Substitutions in a minibinder against Protein LURP-one-related 5

The target is Protein LURP-one-related 5 from Mesangiospermae, possibly a single domain of it.

Target sequence: MKSVAIVDDTFCFREETHLTVQKTSLFFPGDGFSVYNCQGKVVFRVDSYGPDARFKDELVLMDALGKCLLTVRRKRPSLHQRWEGFLGEKSEGQKALFSVRRSSIIGRSAVTVELYGSPGDEYFQIEGSFASRCCTVYNMAREAVAEIKRKVDASTHVVLGRDVFWLCVKGGFDSAFAMGLVLILDQINGDDLDDYHGDGNENGVLEDHHHHHHHHHDHVVEHASEEVS

Starting binder, 78 residues: MSKLDLVDDEVFRELDEAIESTSDKGRIHRKIFYILGQAGVSNEEIDEILFRYVKAGAKSPEEARRALREAIREVLGR

This is the structural model for those sequences.
């Protein structure tokens, strides 16, 4: 069976892969991810050691050793939430590998992914709800190539919170690309929540932000499996 | 023997170069992560090192280099 790498051929596994995605914002403001295989080994990382993640315009996906695989960047604001993906660490002038935008299909929200440079203009559609961790990536032939699912704790049979979930990737599909889509979906979801809360405009608006951005975190030497970043 | 041996003079040279390579703090942090990972430092240790480094709030390249070295010694020297 042929497989075509979108981001990195080493992440196009022959068999269906079930990855645990864990958001790490519980330890640091500014949100990161750790992604594990079924053996508990880190496959991907997205780290944030900077300020408030709500204002991020760029995220970098890395492998377990810190090699940059993919950069996703917010395109200037638009009605449809647009993002672009770039191979590796984005350099000045680098052409985008793909774009992601919100779209509408018969009155339903959907997300369209377009690969640049393909003669057939290959695309994917993401349907469902990322907020509920229940959505599916479809290719042009309407085959499911990846799914995002709620995860159940195997020992307690309790459904885990939205910060830990499955990314299930069909054999031959690029897992690094799939995780890049997860990063973008998470950002789109966060934008929707911010819009719902109606954040004020500082310029030309009477209200000021009186946020105390005091973040003092002293337990960097402590870590346990229960601590989520 | 000591995990400090993982970070020899050559690795410190690479780290110093990363700190001076750009003004983009995110790029610097990613370079530090990669360099330490290639040297064999575990992901958990790198996270602790970077957290201490960022918390130090260095305002110059000289302060950044010192803060990073101190963070490395605190995490890998234990």
């Amino acid at each position: 069976m042929k497989s075509v790498a979108i981001v990195d051929d080493t992440f196009c596994f022959r068999e269906e892969t079930h990855l645990t995605v864990q958001k790490t914002s519980l330890f640091f403001p500014g949100d990161g991810f750790s992604v594990y295989n079924c053996q508990g080994k880190v496959v991907f990382r997205v780290d944030s050691y900077g300020p408030d993640a709500r204002f991020k315009d760029e995220l970098v996906l890395m492998d377990a050793l810190g090699k940059c695989l993919l950069t996703v960047r917010r395109k200037r604001p638009s009605l449809h939430q647009r993002w672009e993906g770039f191979l590796g660490e984005k350099s000045e002038g680098q052409k985008a590998l793909f774009s992601v935008r919100r779209s509408s299909i018969i009155g339903r929200s959907a997300v369209t992914v377009e690969l640049y440079g393909s003669p057939g203009d290959e695309y994917f559609q993401i349907e469902g709800s990322f907020a509920s961790r229940c959505c599916t990536v479809y290719n042009m032939a309407r085959e499911a190539v990846a799914e995002i699912k709620r995860k159940v704790d195997a020992s307690t049979h309790v459904v885990l919170g939205r910060d830990v979930f499955w990314l299930c990737v069909k054999g031959g599909f690029d897992s690094a690309f799939a995780m890049g889509l997860v990063l973008i979906l998470d950002q789109i979801n966060g934008d929707d929540l911010d819009d719902y809360h109606g954040d004020g405009n500082e310029n030309g608006v009477l209200e000021d932000h009186h946020h105390h951005h005091h973040h003092h975190h002293d337990h960097v030497v402590e870590h346990a499996s229960e601590e989520v970043s | 023997m000591s995990k400090l041996d993982l970070v020899d003079d050559e690795v410190f040279r690479e780290l110093d170069e990363a700190i001076e390579s750009t003004s983009d703090k995110g790029r610097i942090h990613r370079k530090i992560f990669y360099i330490l990972g290639q040297a064999g430092v575990s992901n958990e240790e790198i996270d602790e090192i970077l957290f201490r480094y960022v918390k130090a709030g260095a305002k110059s390249p000289e302060e950044a280099r010192r803060a990073l070295r101190e963070a490395i010694r605190e995490v890998l020297g234990r």

All structures and binding effects described here come from computer prediction, not from laboratory measurement.

Round 1. Problem: Is the binder with Arg52 to His predicted to be stronger or weaker than its parent, the starting design? Solution: Neither, about on par. This helix 3 position makes no lasting contact with the target as either Arg or His, which probably explains the indifference. The parent is kept.

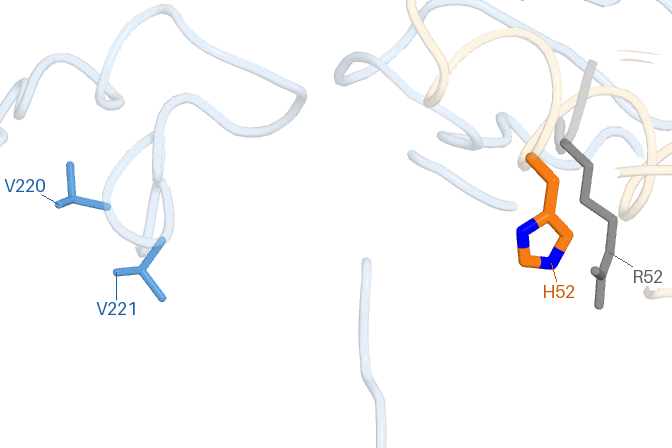
Arg52 to His near the target's Val220 and Val221, with the old side chain in gray, the new one in orange and target residues in blue. Here and below, any dashes link polar atoms that lie close in one sampled model; the text goes by what most predictions agree on, which may be fewer bonds.

Round 2. Problem: Is the predicted effect of Arg27 to Trp with Asp47 to Leu on affinity positive, negative or null? Solution: Negative, and the variant cannot be placed reliably on the target. In the parent, Arg27 on helix 2 forms a salt bridge with the target's Glu89 and a hydrogen bond to its Lys90 backbone. Asp47 on helix 3 pairs with the target's Arg45 and hydrogen-bonds to its Tyr49, though it lies near the target's own Asp47. Neither replacement carries a charge, and either could be responsible. Both are dropped.

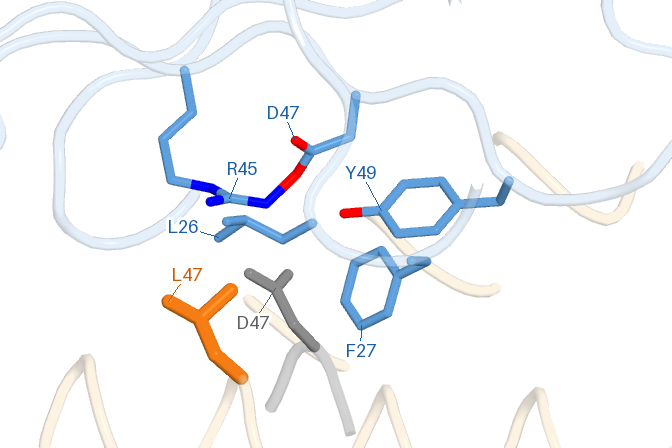
Asp47 to Leu, with the target's Leu26, Phe27, Arg45, Asp47 and Tyr49.

Round 3. Problem: With Arg27 to Ile and Phe51 to Val, would the binder lose grip on the target? Solution: No, its grip is predicted to tighten. Ile27 gives up arginine's polar contacts and only grazes the target's Glu89, so that salt bridge appears dispensable. On helix 3, Phe51 lay against the target's Phe28, whereas the smaller Val51 meets its Leu26 and Phe27. The binder's Lys55 also reaches that Phe27. A closer fit to this hydrophobic loop may explain the gain, but the substitutions are not separated here. Both enter the parent.

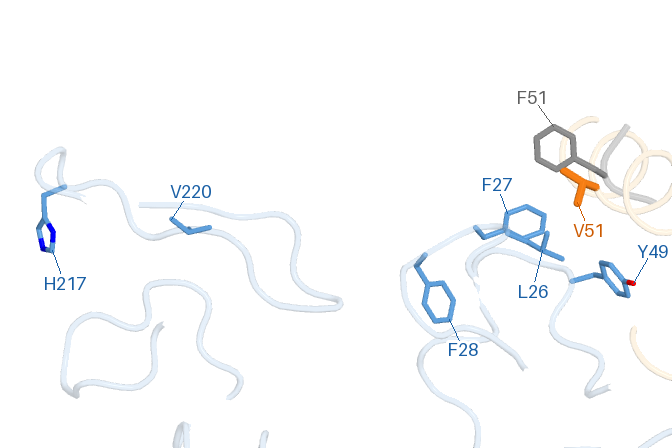
Phe51 to Val, with the target's Leu26, Phe27, Phe28 and Tyr49.

Round 4. Problem: Does the His29 to Gly variant hold the target more tightly? Solution: Seemingly not; its predicted grip stays similar. His29 on helix 2 rests against the target's Tyr49, which glycine, lacking a side chain, hardly reaches. The binder's Lys55 also leaves the target's Phe27. Neither contact seems to matter much, and the parent stays.

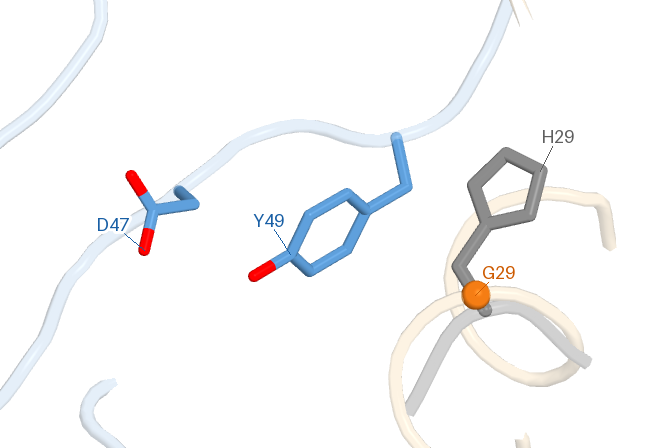
His29 to Gly, with the target's Asp47 and Tyr49.

Round 5. Problem: Is the Asn43 to Met variant a stronger or weaker binder than the parent? Solution: Neither, by prediction. Asn43 on helix 3 only brushes the target's Val42, Arg45 and Ala64, while the longer, nonpolar methionine settles against them. The extra packing brings no clear benefit in this parent and is not adopted.

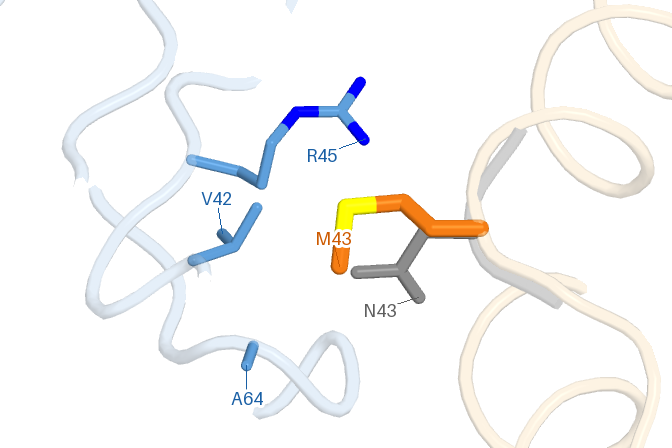
Asn43 to Met, with the target's Val42, Arg45 and Ala64.

Round 6. Problem: How do His29 to Gly, Gly37 to Arg and Ile46 to Val together affect predicted affinity? Solution: Positively. Gly29 again draws back from the target's Tyr49, and position 46 on helix 3 makes no steady target contact before or after. On helix 2, Arg37 reaches the target's Leu65, which glycine did not. The binder's Arg30 adds packing against the target's Tyr49 and Cys68, and its Leu50 against the target's Phe27. The binder's Asp47 loses its hydrogen bond to the target's Tyr49, and Lys55 again leaves that Phe27. Since Gly29 alone was neutral, the gain probably involves Arg37, Val46 or the combination. All three are carried forward.

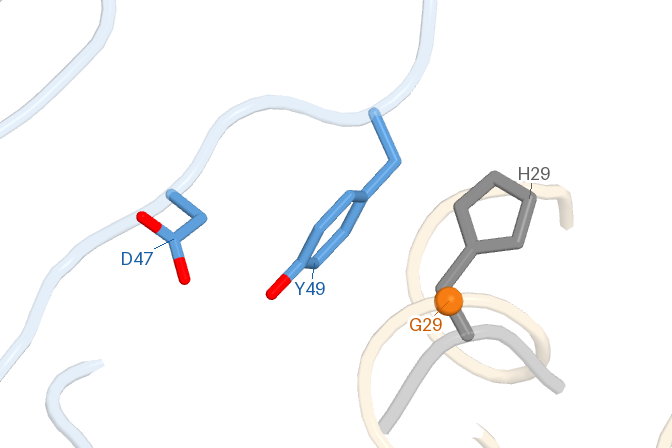
His29 to Gly, with the target's Asp47 and Tyr49.

Round 7. Problem: If Asn43 to Met were made in this new parent, would the binder lose grip? Solution: No, its grip is expected to tighten. As in round 5, methionine turns glancing contact with the target's Val42, Arg45 and Ala64 into packing, and here the binder's Phe33 leaves that Arg45. The local contacts do not explain the different outcome, though Arg37 now lies against the same target loop and may help. Met43 joins the parent.

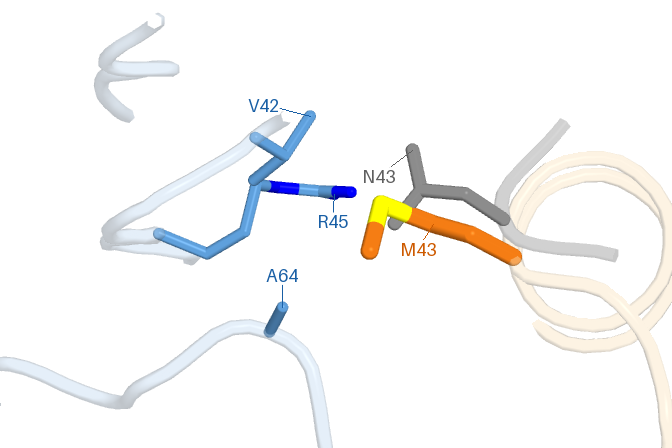
Asn43 to Met, with the target's Val42, Arg45 and Ala64.

Round 8. Problem: Does reversing Val51 to Phe give a tighter hold? Solution: Seemingly not; the predicted grip loosens sharply. Val51 touches the target's Leu26 and Phe27, but the ring keeps only Phe27, and the binder's Val54 loses its own contact with that residue. Tested alone, this suggests that phenylalanine is too bulky for helix 3 to sit well against the loop. Val51 stays.

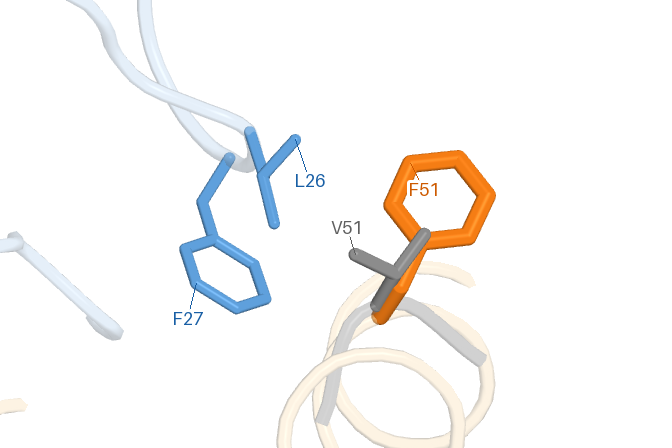
Val51 to Phe, with the target's Leu26 and Phe27.

Round 9. Problem: Do Phe33 to Leu and Arg37 to Glu make a stronger or weaker binder? Solution: Much weaker, by prediction, with no dependable binding position. In the parent, Phe33 on helix 2 covers the target's Met62, Leu65 and Gly66, while Arg37 lies along that Leu65 and hydrogen-bonds to the target's Ala64 backbone. Leucine offers less surface, and glutamate cannot donate that bond. Either change might be the cause, and neither is kept.

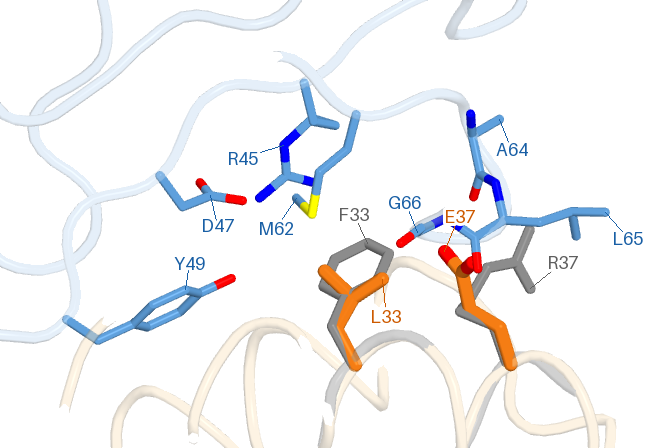
Phe33 to Leu and Arg37 to Glu, laid onto the parent's pose, with the target's Met62, Ala64, Leu65 and Gly66.

Round 10. Problem: Is the computed effect of Glu44 to Gln on affinity positive, negative or null? Solution: Null. Neither residue at this helix 3 position engages the target, so the charge seems unimportant. The binder's Asp47 comes near the target's like-charged Asp47 without apparent cost. The parent is unchanged.

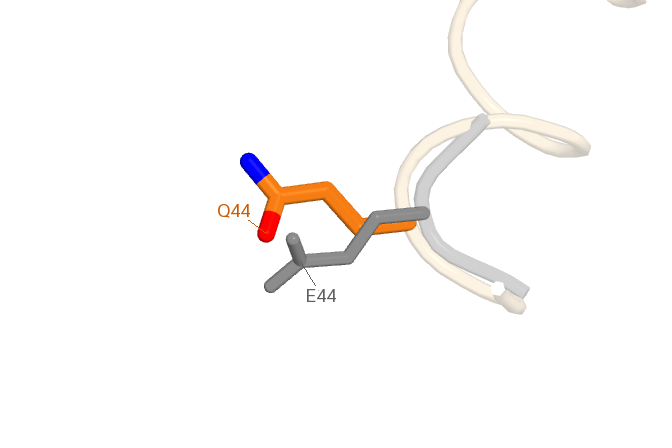
Glu44 to Gln, with no target residue close enough to be drawn.

Round 11. Problem: Would Lys25 to Gln with Arg30 to Lys cost the binder its grip? Solution: Yes, the predicted grip loosens greatly, and the placement becomes uncertain. Both sit on helix 2. The parent's Lys25 only skims the target's Tyr49 and Gly50, but Arg30 forms salt bridges with the target's Glu58 and Glu89 and lies across its Val60, Met62 and Cys68. Lysine keeps the charge but lacks arginine's broad, flat tip, making it the likelier, though unproven, cause. Both are discarded.

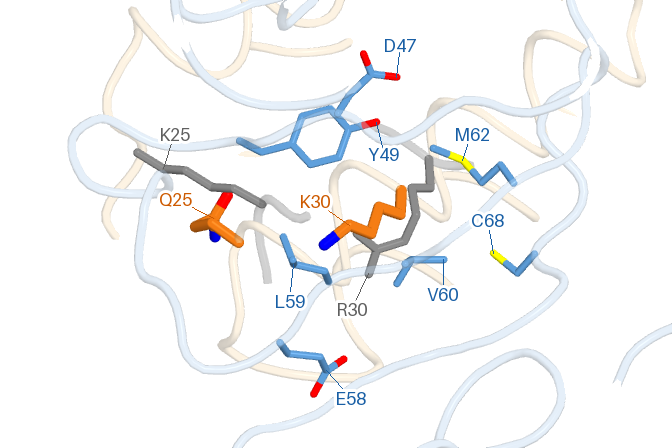
Arg30 to Lys and Lys25 to Gln, with the target's Tyr49, Glu58, Val60, Met62 and Cys68.

Round 12. Problem: Does the Phe33 to Ala variant hold on more tightly? Solution: Seemingly not; its modelled grip is far looser. Ala33 touches the target's Tyr49 in place of its Met62, Leu65 and Gly66. The binder's Met43 also loses the target's Val42, and its Val54 loses the target's Phe28 and Tyr49. The ring apparently both fills a hydrophobic patch and steadies the wider interface, so Phe33 remains.

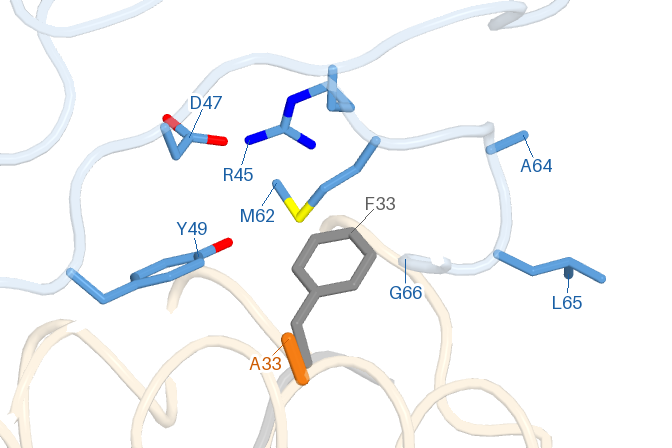
Phe33 to Ala, with the target's Tyr49, Met62, Leu65 and Gly66.

Round 13. Problem: Is the Arg30 to Thr variant stronger or weaker than the parent? Solution: It is predicted to be much weaker. Short, neutral threonine retains only the target's Met62, losing the salt bridges to its Glu58 and Glu89 and the packing against its Val60 and Cys68. The binder's Phe33 regains the target's Arg45, evidently without compensating. Arg30 stays, with both its reach and its charge probably at work.

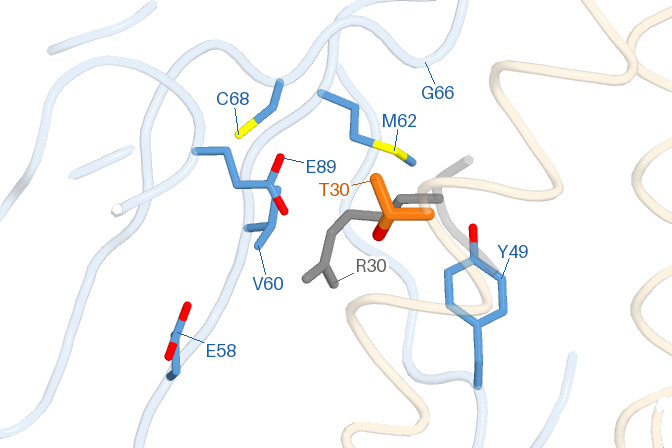
Arg30 to Thr, with the target's Glu58, Val60, Met62, Cys68 and Glu89.

Round 14. Problem: What effect does the binder's Asp47 to Asn have on predicted affinity? Solution: A strongly negative one. The salt bridge to the target's Arg45 gives way to a hydrogen bond, and contact with its Leu26 disappears. The side chains are nearly the same size, so the negative charge is probably what counts, which would also fit round 2. Aspartate is retained.

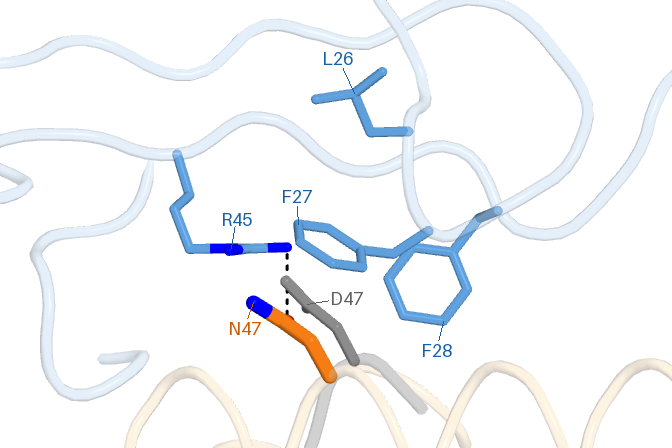
Asp47 to Asn, with the target's Leu26, Phe27, Phe28 and Arg45.

Round 15. Problem: With Lys25 to Phe, Ile27 to Gln and Arg37 to Tyr, would the binder lose grip? Solution: Yes, a large loss is predicted. Phe25 meets the target's Pro51 instead of skimming its Tyr49 and Gly50, and Gln27, like isoleucine, hardly touches its Glu89. Tyr37 keeps the target's Leu65 but loses the hydrogen bond to its Ala64 backbone. The binder's Arg30 and Tyr34 lose the target's Cys68 and Gly66 respectively, while its Phe33 gains the target's Arg45. Helix 2 may be seated less well, but no single substitution can be blamed, and none is kept.

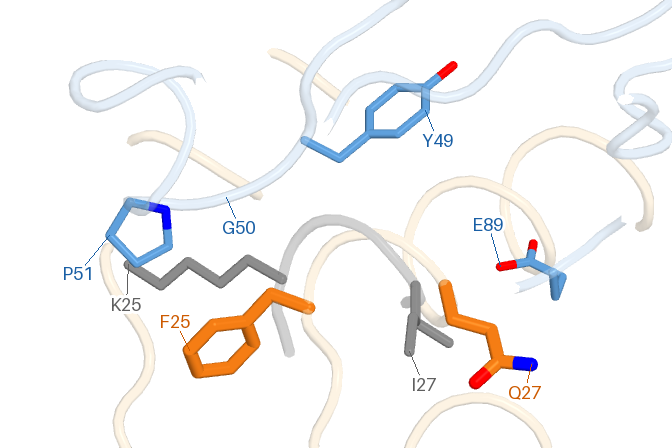
Lys25 to Phe and Ile27 to Gln, with the target's Tyr49, Gly50, Pro51 and Glu89.

Round 16. Problem: Do Ile27 to His and Leu50 to Phe tighten the hold? Solution: Seemingly not; the predicted grip loosens a great deal. His27 gains packing and a hydrogen bond with the target's Glu89, and Phe50 on helix 3 touches the target's Phe27 and Tyr49 just as leucine does. However, the binder's Val51 loses the target's Leu26, and its Val54 loses that Tyr49. The larger ring may push helix 3 outward, though His27 cannot be ruled out. The parent stands.

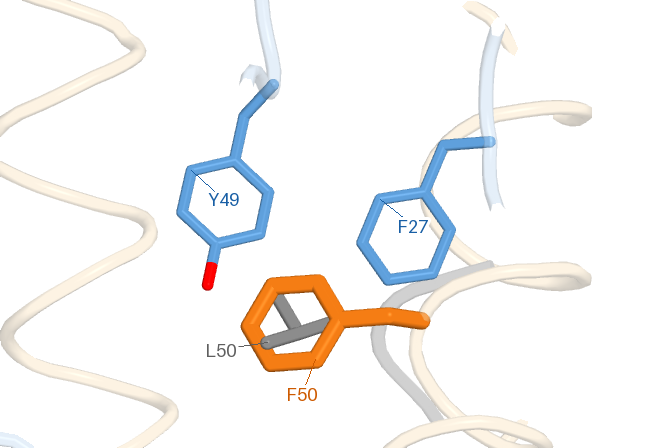
Leu50 to Phe, with the target's Phe27 and Tyr49.

Round 17. Problem: Is the variant with Arg30 to Pro and Leu50 to Met stronger or weaker? Solution: Far weaker in the prediction, with no trustworthy placement. Proline cannot form arginine's salt bridges to the target's Glu58 and Glu89, and it tends to break helices. That could suffice, so little is learned about methionine replacing leucine against the target's Phe27 and Tyr49. Neither is adopted.

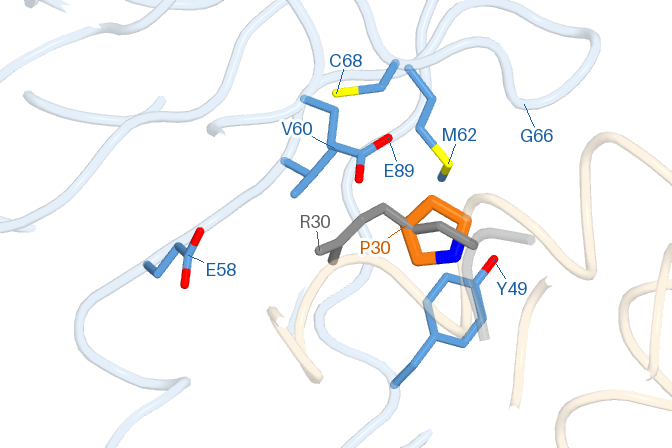
Arg30 to Pro, with the target's Glu58, Val60, Met62, Cys68 and Glu89.

Round 18. Problem: Is the predicted effect of Arg30 to Phe with Asp47 to Arg positive, negative or null? Solution: Strongly negative, and the variant finds no convincing position. Phenylalanine cannot pair with the target's Glu58 and Glu89, and arginine at 47 would face the target's Arg45 with a like charge. Rounds 13 and 14 suggest that either loss could be enough. Both are left out.

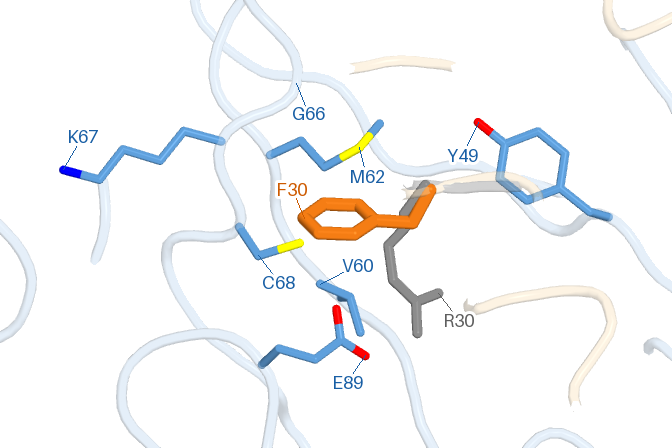
Arg30 to Phe, laid onto the parent's pose, with the target's Val60, Met62, Cys68 and Glu89.

The best design is the parent from round 7, carrying Arg27 to Ile, His29 to Gly, Gly37 to Arg, Asn43 to Met, Ile46 to Val and Phe51 to Val. It is predicted to bind far better than the starting design, with a confidently modelled interface.

Final sequence: MSKLDLVDDEVFRELDEAIESTSDKGIIGRKIFYILRQAGVSMEEVDEILVRYVKAGAKSPEEARRALREAIREVLGR

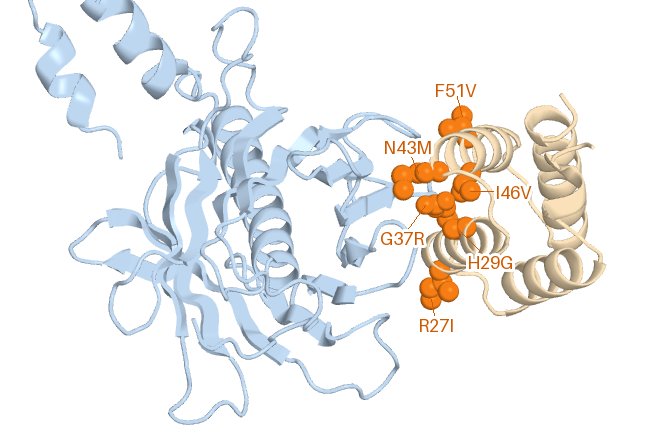
The whole final complex, with the target in pale blue, the binder in pale orange and the side chains that differ from the start as orange spheres.

On binder helix 2, the predictions favor arginine at 30, pairing with the target's Glu58 and Glu89 while lying across its Val60, Met62 and Cys68, and a large hydrophobic ring at 33 over the target's Met62, Leu65 and Gly66. The binder's Tyr34 and Arg37 extend this contact along the target loop from Ala64 to Lys67, although neither was tested alone.

On helix 3, they favor a negative charge at 47 facing the target's Arg45 and, in the final background, methionine at 43 against the target's Val42, Arg45 and Ala64. Aliphatic side chains, Leu50, Val51 and Val54, suit the target surface formed by Leu26, Phe27, Phe28 and Tyr49. Binder positions 44 and 52 tolerate the substitutions tried, and 27 needs no salt bridge. The predictions argue against replacing Arg30, shrinking Phe33, removing the charge of the binder's Asp47, or putting a bulky ring at 51 and possibly at 50.